# Binding across the F30 helix and the R127–R131 strand of a PAS domain protein

## The starting design and how it sat

The target was a PAS domain S-box protein from a Bacteroidota bacterium. PAS domains are common sensory and signalling modules.

Target sequence: MDLEILKIKLAESQKKQKELESQVEELSDFIENASLPLHWVNGSGIIIWANKVELDFLGYSKEEYVGKHISNFHADKNIIEDIMTRLIKKETLKNYPAKLKCKNGKIKPVLINSNVFWKEDKFIHTRCFTRDISELQKLEERKVEQILALENKNRALKLENASLKQDLNFIKNN

The binder was a 63-residue helical minibinder.

Starting design: SKERLEELKAEAERATLDNVPEIYKAFNEAYEEYKAAGGYDDEAYDLLVDVMFLLFDVLERNQ

The predicted pose of the binder on its target:
Amino acid sequence: MDLEILKIKLAESQKKQKELESQVEELSDFIENASLPLHWVNGSGIIIWANKVELDFLGYSKEEYVGKHISNFHADKNIIEDIMTRLIKKETLKNYPAKLKCKNGKIKPVLINSNVFWKEDKFIHTRCFTRDISELQKLEERKVEQILALENKNRALKLENASLKQDLNFIKNN
Amino acid sequence: SKERLEELKAEAERATLDNVPEIYKAFNEAYEEYKAAGGYDDEAYDLLVDVMFLLFDVLERNQ
Repeated sequence: MDLEILKIKLAESQKKQKELESQVEELSDFIENASLPLHWVNGSGIIIWANKVELDFLGYSKEEYVGKHISNFHADKNIIEDIMTRLIKKETLKNYPAKLKCKNGKIKPVLINSNVFWKEDKFIHTRCFTRDISELQKLEERKVEQILALENKNRALKLENASLKQDLNFIKNN
Repeated sequence: SKERLEELKAEAERATLDNVPEIYKAFNEAYEEYKAAGGYDDEAYDLLVDVMFLLFDVLERNQ
């Protein structure tokens, strides 16, 4: 009688363990394969994890990126200092502009969306999403160049119109 | 659409370990639509990231 009860409890415990192991595996795949560039930084500023999309985006191997201080990868130390200060104050960052250093030497303009996972009032790590705005920035720069070129053309046409009006007045009076 | 993204966020607010994969599938579909529309809508991006924050809260709370 006691043995039969123990067998039933063991079978239920084993079934629950298999279900939990399957859920852990599925969630681990979710974290590793998240579709957005993502990295985690601890309270000391050390990168403790990054997904494949983040590493590919910046061009670093995991060994070159994880374990290093996040400030090494920011072009502006004041910006990363402000980011960390706000996050320590429990602020959520939404589309915060920054510039990141790639392995190939390029500086990429990004927007950072980030908050912190806290456990028992302890800063555990950030969840930082990196949004590449390189193509948008290039498009905006080209638009500014076009506007300046059109403004220069308009100024030249205004000068030409003034000159032609002066010539017309001379012909008309002479 | 913005309404669909707000509904997805509401689902994420009620998420449990059991339905995280279903919500993540819907998130991926919405993210692909966001990229196809140009990928410049800050408000849509913020909602998508909010969904991810909520899903990570569920995952990390249960570790």

It met the target mainly through its second and third helices. Helix 2 ran its side chains along the target's F30 helix and the S35–L36 loop that follows: binder V20 packed on L27, Y24 on F30, F27 on L36, and Y31 on both S35 and L36. Helix 3 covered target strands with a mixed surface. Its F53 packed among S114, N115, R127 and F129, while M52, L55, F56 and L59 gathered around F30.

Around that greasy center lay charge. The target offered three basic residues, K94, R127 and R131, and the binder answered with acids: D50 to K94, D57 and E60 to R127, and D42 to R131. The loop between the helices, residues 39 to 41, sat near R131 and L136.

Every structure and every verdict below is a model's prediction; nothing here was measured at the bench.

## The R127 corner, the R131 loop and the start of helix 2

Step 1 combined Y40→E + E60→R. In the binder, loop residue Y40 packed on target L136, and E60, near the end of helix 3, packed on F117, hydrogen-bonded to H125 and formed a salt bridge with R127. The pair was strongly disfavored by the calculation, so the incumbent stood. R60 still reached F117 and H125, but E40 only grazed R131. A likely reason is charge: R60 put a positive group beside the target's own R127.

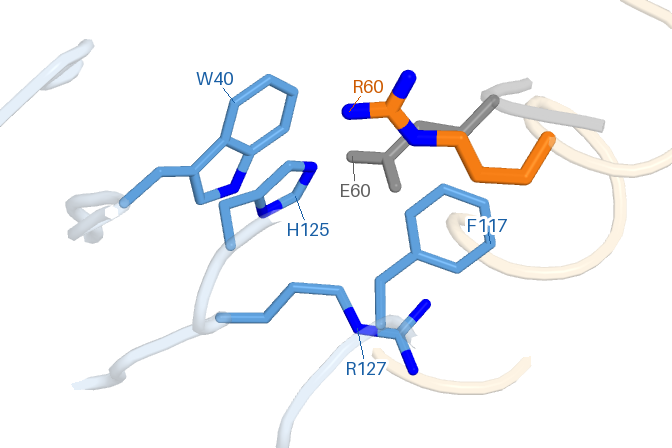
Close-up of E60→R, with the old side chain in gray, the new one in orange, and target residues W40, F117, H125 and R127 in blue. In every panel, a dashed line is a polar contact in that particular model; only those that persist from model to model count as bonds in the text.

Step 2 tried Y31→I + D46→Q. Y31 on helix 2 packed on S35 and L36; D46 on helix 3 hydrogen-bonded to N95 and N113. The calculation was indifferent, and the incumbent was kept. I31 held the same two partners, while Q46 gave up both asparagines and packed on K94 instead. The hydrogen bond from binder Y34 to R131 also disappeared. Retained greasy contact at 31 probably helped keep the balance level.

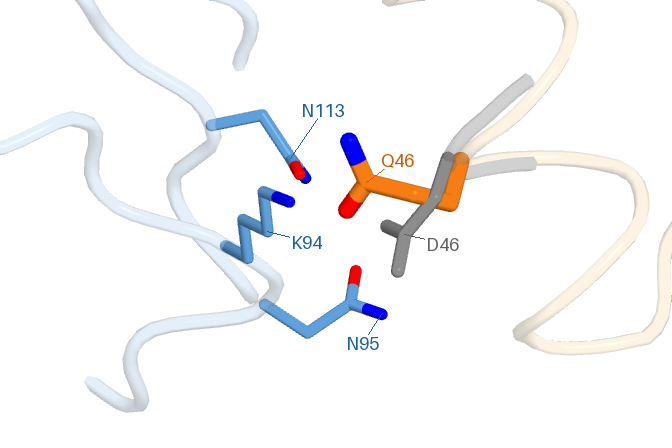
Close-up of D46→Q beside target residues K94, N95 and N113.

Step 3 paired V20→R + D41→S. V20, early in helix 2, packed on target L27, and D41 in the loop made only slight contact with R131. This combination was disfavored by the calculation and was not carried forward. R20 formed a salt bridge with E26 but no longer packed on L27, and S41 touched R131 as lightly as before. Hydrogen bonds from Y24 to N33 and from N28 to S35 were lost too. Trading a greasy contact for a charged one was the likely cost.

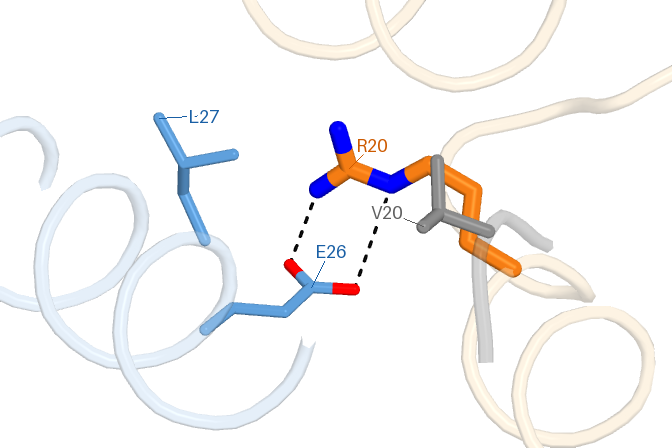
Close-up of V20→R near target residues E26 and L27.

Step 4 joined P21→R + D57→Q. P21 on helix 2 had little more than a glancing contact with E26, whereas D57 on helix 3 held a salt bridge with R127. Again the calculation disfavored the change, leaving the incumbent in place. R21 gained a salt bridge with E26, but Q57 found no steady partner. Q is neutral, so it could not replace the charge pairing with R127, which probably mattered, though the two mutations were never separated.

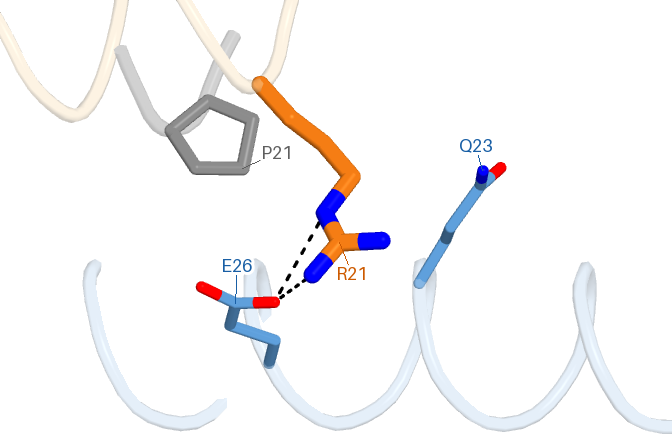
Close-up of P21→R with target residues Q23 and E26.

## The strand face and the S35–L36 loop

Step 5 cut two side chains back, D42→A + F53→A. D42, at the start of helix 3, formed a salt bridge with R131; F53 packed on S114, N115, R127 and F129. The result was disfavored by the calculation, and the incumbent stayed. Both alanines were left with only faint contacts to the same area. Losing a charge and an aromatic ring together likely explains the drop, without showing which loss weighed more.

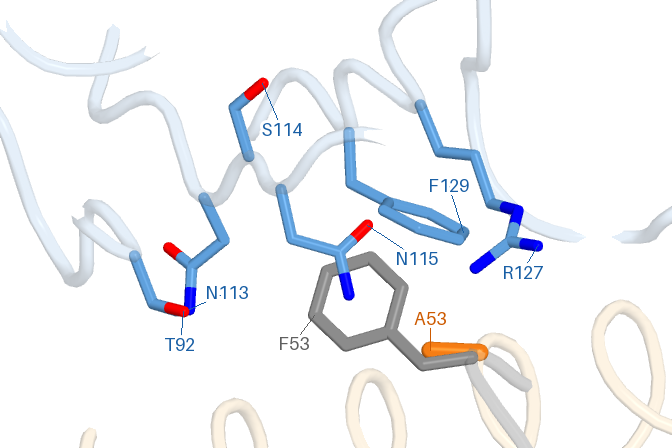
Close-up of F53→A among target residues T92, N113, S114, N115, R127 and F129.

Step 6 made two positions greasier, V20→F + E60→L. V20 packed on L27, and E60 served F117, H125 and R127 as described above. Strongly disfavored by the calculation, the pair was dropped. F20 reached both L27 and F30, and L60 still packed on F117 and R127, but the hydrogen bond to H125 and the salt bridge to R127 were gone. An uncharged side chain facing R127 was probably part of the problem.

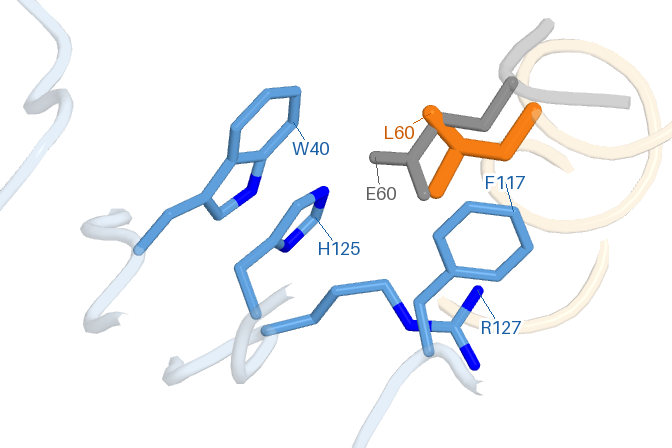
Close-up of E60→L with target residues W40, F117, H125 and R127.

Step 7 replaced two tyrosines on helix 2, Y31→M + Y34→S. Y31 packed on S35 and L36, and Y34 hydrogen-bonded to R131. The calculation disfavored the swap, and the incumbent was unchanged. Neither new residue kept a steady contact with the target, and the loop lost its contacts with R131 and L136. The likely reason is lost contact: at position 31, the earlier isoleucine had at least held S35 and L36.

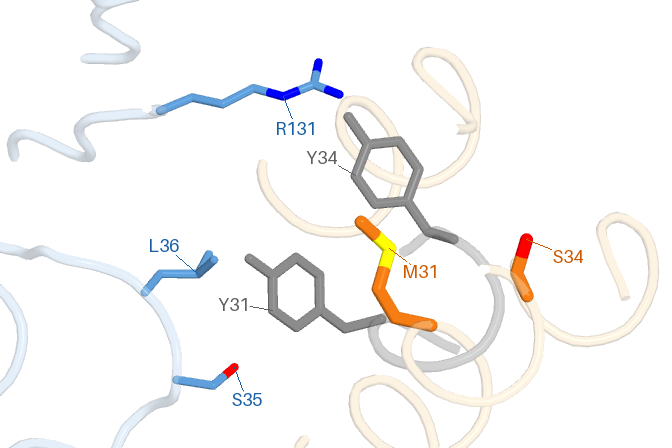
Close-up of Y31→M + Y34→S with target residues S35, L36 and R131.

Step 8 put leucine at two helix 3 positions, Y45→L + M52→L. Y45 packed on N113 and R131, and M52 on F30 and F129. This too was disfavored by the calculation, so nothing was carried forward. L45 merely skimmed N95, while L52 packed on L36 in place of its two aromatic partners. The salt bridge between binder D42 and R131 also broke. The smaller L45 probably covered less of the strand than tyrosine had.

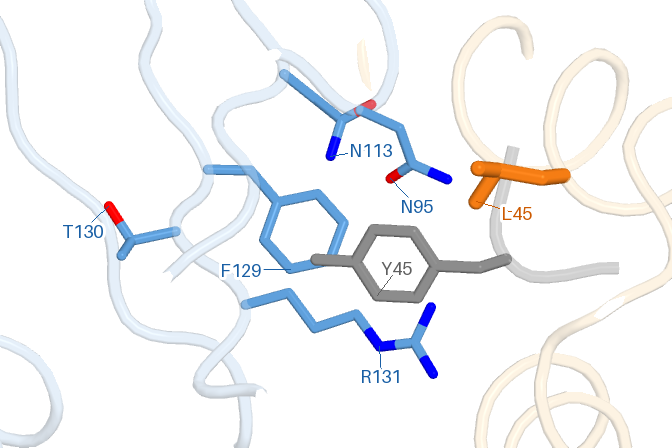
Close-up of Y45→L with target residues N95, N113, F129, T130 and R131.

## Around F30 and the neighboring strand

Step 9 introduced two tryptophans, Y24→W + D41→W. Y24 packed on F30, and its side chain hydrogen-bonded to the backbone of N33 and S35; D41 only brushed R131. The calculation disfavored the pair and the incumbent held. W24 kept F30 but lost both hydrogen bonds, as expected for a ring without tyrosine's hydroxyl. W41 gained packing on R131 and L136, yet F27 and Y31 lost contacts with L36 and S35. Which change drove the result is unclear.

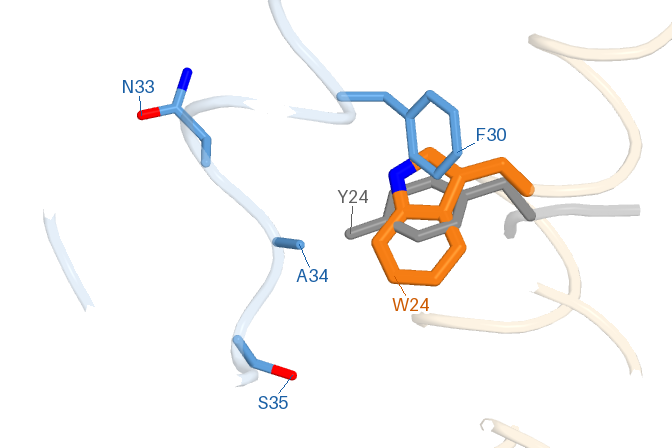
Close-up of Y24→W with target residues F30, N33, A34 and S35.

Step 10 returned to two helix 3 positions with D42→W + F53→E. D42 paired with R131, and F53 packed across S114, N115, R127 and F129. The outcome was strongly disfavored by the calculation, and the incumbent remained. W42 packed on L111, R131, I133 and L136, while E53 formed a salt bridge with K94 and kept only F129 from its old set. New contacts evidently did not compensate; a charged group where an aromatic ring had packed is a likely reason.

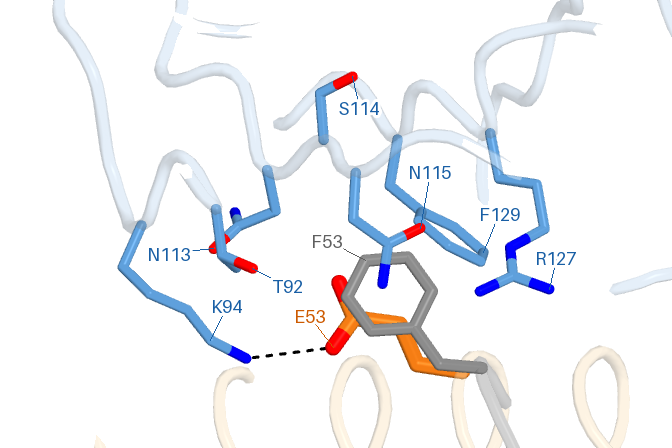
Close-up of F53→E among target residues T92, K94, N113, S114, N115, R127 and F129.

Step 11 made Y24→R + G39→S. Y24 had the F30 packing and the two hydrogen bonds already described, and loop residue G39 bonded through its backbone to R131. The calculation favored this pair, which became the new incumbent. R24 still packed on F30 and formed a salt bridge with D29, along with a hydrogen bond to that residue's backbone. S39 had no steady contact. Opposite charges meeting at D29 may have contributed, but E60 also gained packing on L27 and W40, and the two mutations were not tested apart.

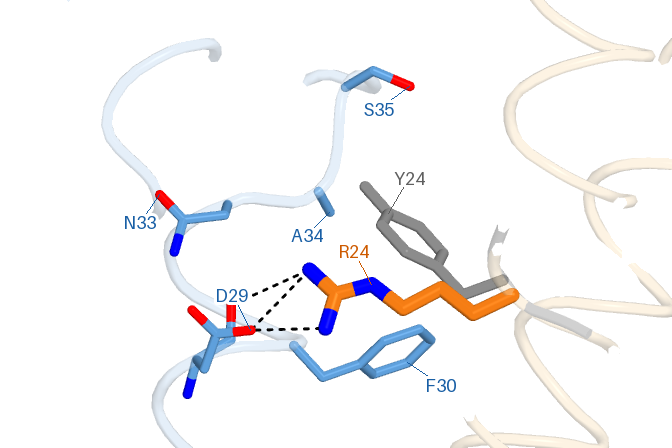
Close-up of Y24→R with target residues D29, F30, N33, A34 and S35.

Step 12 altered helix 3 in the new incumbent, L55→Y + L59→P. L55 packed on F30; L59 packed on E26, L27 and F30. The change was strongly disfavored by the calculation and was rejected. Y55 reached L27 and F30, but P59 kept only L27, and F56 came away from F30. Proline tends to break helices, so a disturbed helix 3 is a plausible cause.

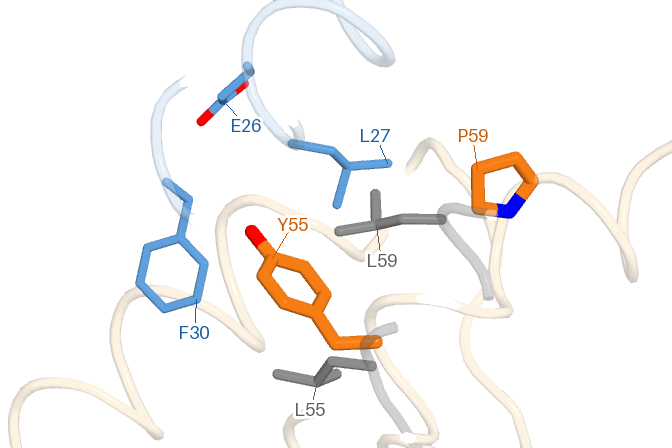
Close-up of L59→P + L55→Y with target residues E26, L27 and F30.

Step 13 shortened two neighbors, F56→A + E60→D. F56 packed widely, on L27, F30, I31, L38, W40, R127 and F129. E60 packed on L27, W40 and F117, with its hydrogen bond to H125 and salt bridge to R127. The pair was favored by the calculation and became the incumbent. A56 only skimmed I31 and R127, whereas D60 kept F117, H125 and R127. The binder also shifted on the target: V20 and F27 packed on L27 and F30, and R24 let go of D29. Keeping the acid probably preserved the R127 corner, but the contacts do not explain why losing so large a ring was tolerated.

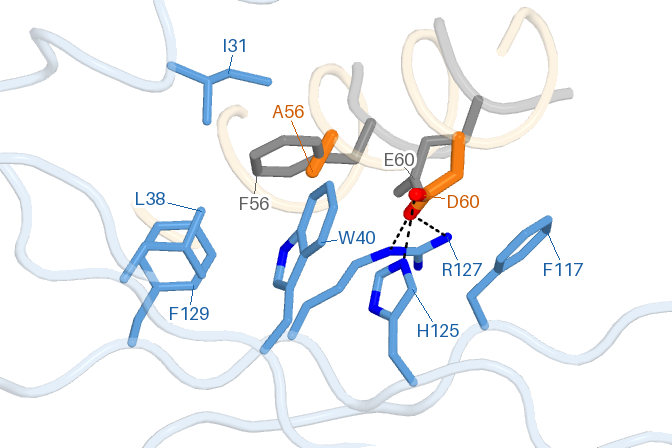
Close-up of E60→D + F56→A with target residues I31, L38, W40, F117, H125, R127 and F129.

## Helix 2 against helix 3, and the outer edges

Step 14 tested R24→H + L48→Y. After the shift, R24 packed on F30 alone, and L48 on helix 3 lightly touched L36. The calculation strongly disfavored the pair, and the incumbent was retained. H24 still packed on F30, and Y48 gained packing on S35 and L36 plus a hydrogen bond to S35. On contacts alone this looked like an improvement, so they do not account for the result.

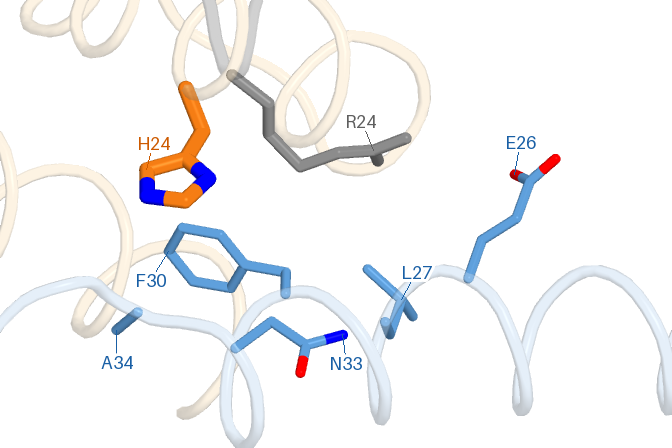
Close-up of R24→H with target residues E26, L27, F30, N33 and A34.

Step 15 tried N28→D + M52→L. N28 on helix 2 made slight contact with F30, while M52 packed on F30, L36 and F129. This was disfavored by the calculation, and the incumbent stayed. Both new residues kept their predecessors' partners, and D46 even gained a hydrogen bond to N113. The contacts offer no explanation.

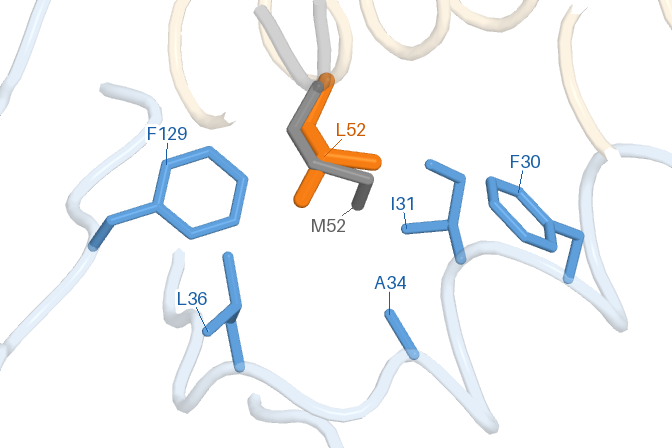
Close-up of M52→L, made alongside N28→D, with target residues F30, I31, A34, L36 and F129.

Step 16 kept the leucine but changed its partner, P21→S + M52→L. P21 now had no steady contact, and M52 packed as before. The verdict was the same: disfavored by the calculation, with no change to the incumbent. S21 barely met Q23, and L52 again held F30, L36 and F129. Here, too, the listed contacts leave the reason open.

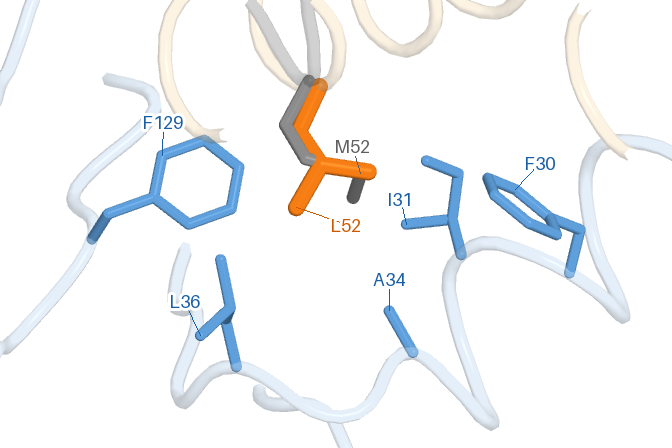
Close-up of M52→L, made alongside P21→S, with target residues F30, I31, A34, L36 and F129.

Step 17 changed two valines that both packed on L27, V20→I + V58→A. Together they were disfavored by the calculation, and the incumbent was kept. I20 packed on L27 and E26, but A58 had only a trace of contact with L27. R24 recovered its salt bridge with D29, without rescuing the design. Alanine's smaller size probably thinned the packing on L27.

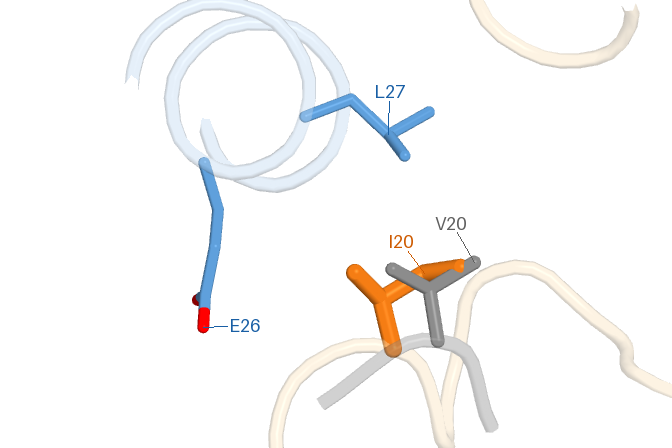
Close-up of V20→I with target residues E26 and L27.

Step 18 worked at the edges with S39→E + R61→K. S39 scarcely touched R131, and R61 scarcely touched F117. The calculation found essentially no difference, so the incumbent was not replaced. E39 bonded to R131 through its backbone, and K61 touched F117 as lightly as before. Exchanging one basic residue for another at the rim probably changed little.

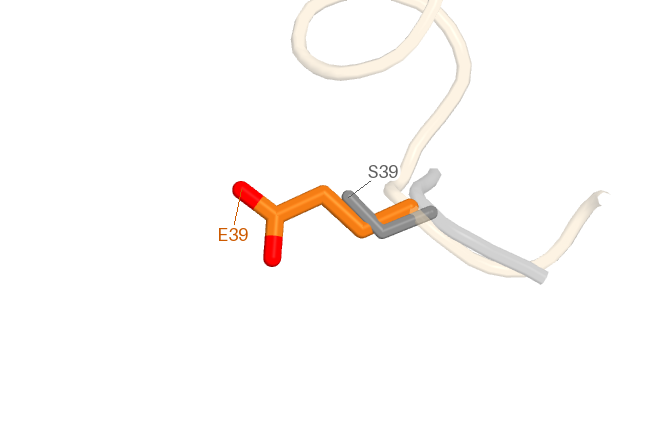
Close-up of S39→E, with no target residue near enough to be drawn.

Step 19 combined M52→L + D60→E. M52 packed on F30, L36 and F129; D60 packed on F117, hydrogen-bonded to H125 and paired with R127. The pair was disfavored by the calculation and was not adopted. Both new residues kept all those partners, but V49 and F53 lost packing on N113. That loss may have contributed, though the contacts do not settle it.

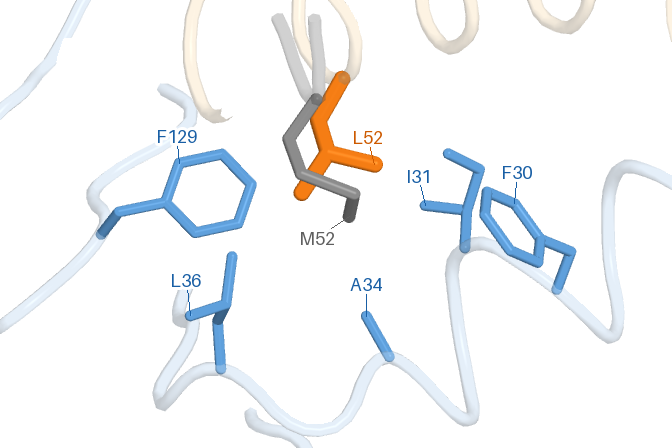
Close-up of M52→L, made alongside D60→E, with target residues F30, I31, A34, L36 and F129.

## The resulting complex

The best design was the incumbent set at step 13. It carried Y24→R + G39→S + F56→A + E60→D, was favored over the starting design by the calculation, and had a confidently predicted interface.

Final design: SKERLEELKAEAERATLDNVPEIRKAFNEAYEEYKAAGSYDDEAYDLLVDVMFLLADVLDRNQ

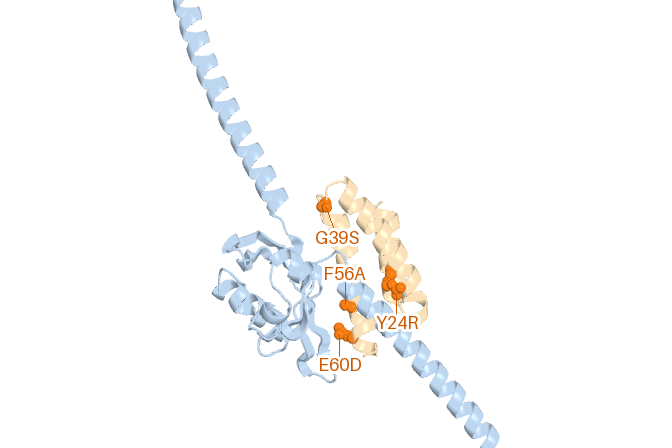
The whole final complex, with the target in pale blue, the binder in pale orange, and side chains that differ from the start shown as orange spheres.

## What this target wants from a binder

The predictions favor a greasy center framed by acids. At binder position 53, an aromatic ring suited the strand around N115, R127 and F129; alanine and glutamate both appeared in disfavored pairs. Position 52 was best left as methionine: leucine was disfavored in four different pairings, even when its contacts looked unchanged. Valine at 20 and 58 served L27, and no replacement at 20 was favored.

Facing the basic residues, the predictions favor acids: D42 toward R131, and D57 and D60 toward R127. At 60, arginine and leucine fared very badly in their pairs, while aspartate and glutamate both kept the key contacts; the choice between those two remains unsettled. Position 24 accepted arginine over F30, with D29 within reach, but tryptophan and histidine came in disfavored pairs. Position 31 needs a side chain that stays on S35 and L36.

The things to avoid are positive charge beside R127, neutral replacements for the acids, and proline within helix 3. More contacts did not reliably mean a better prediction, and a large ring at 56 proved dispensable in the one pair that removed it. Because every step changed two residues, each of these lessons would be firmer after single mutations.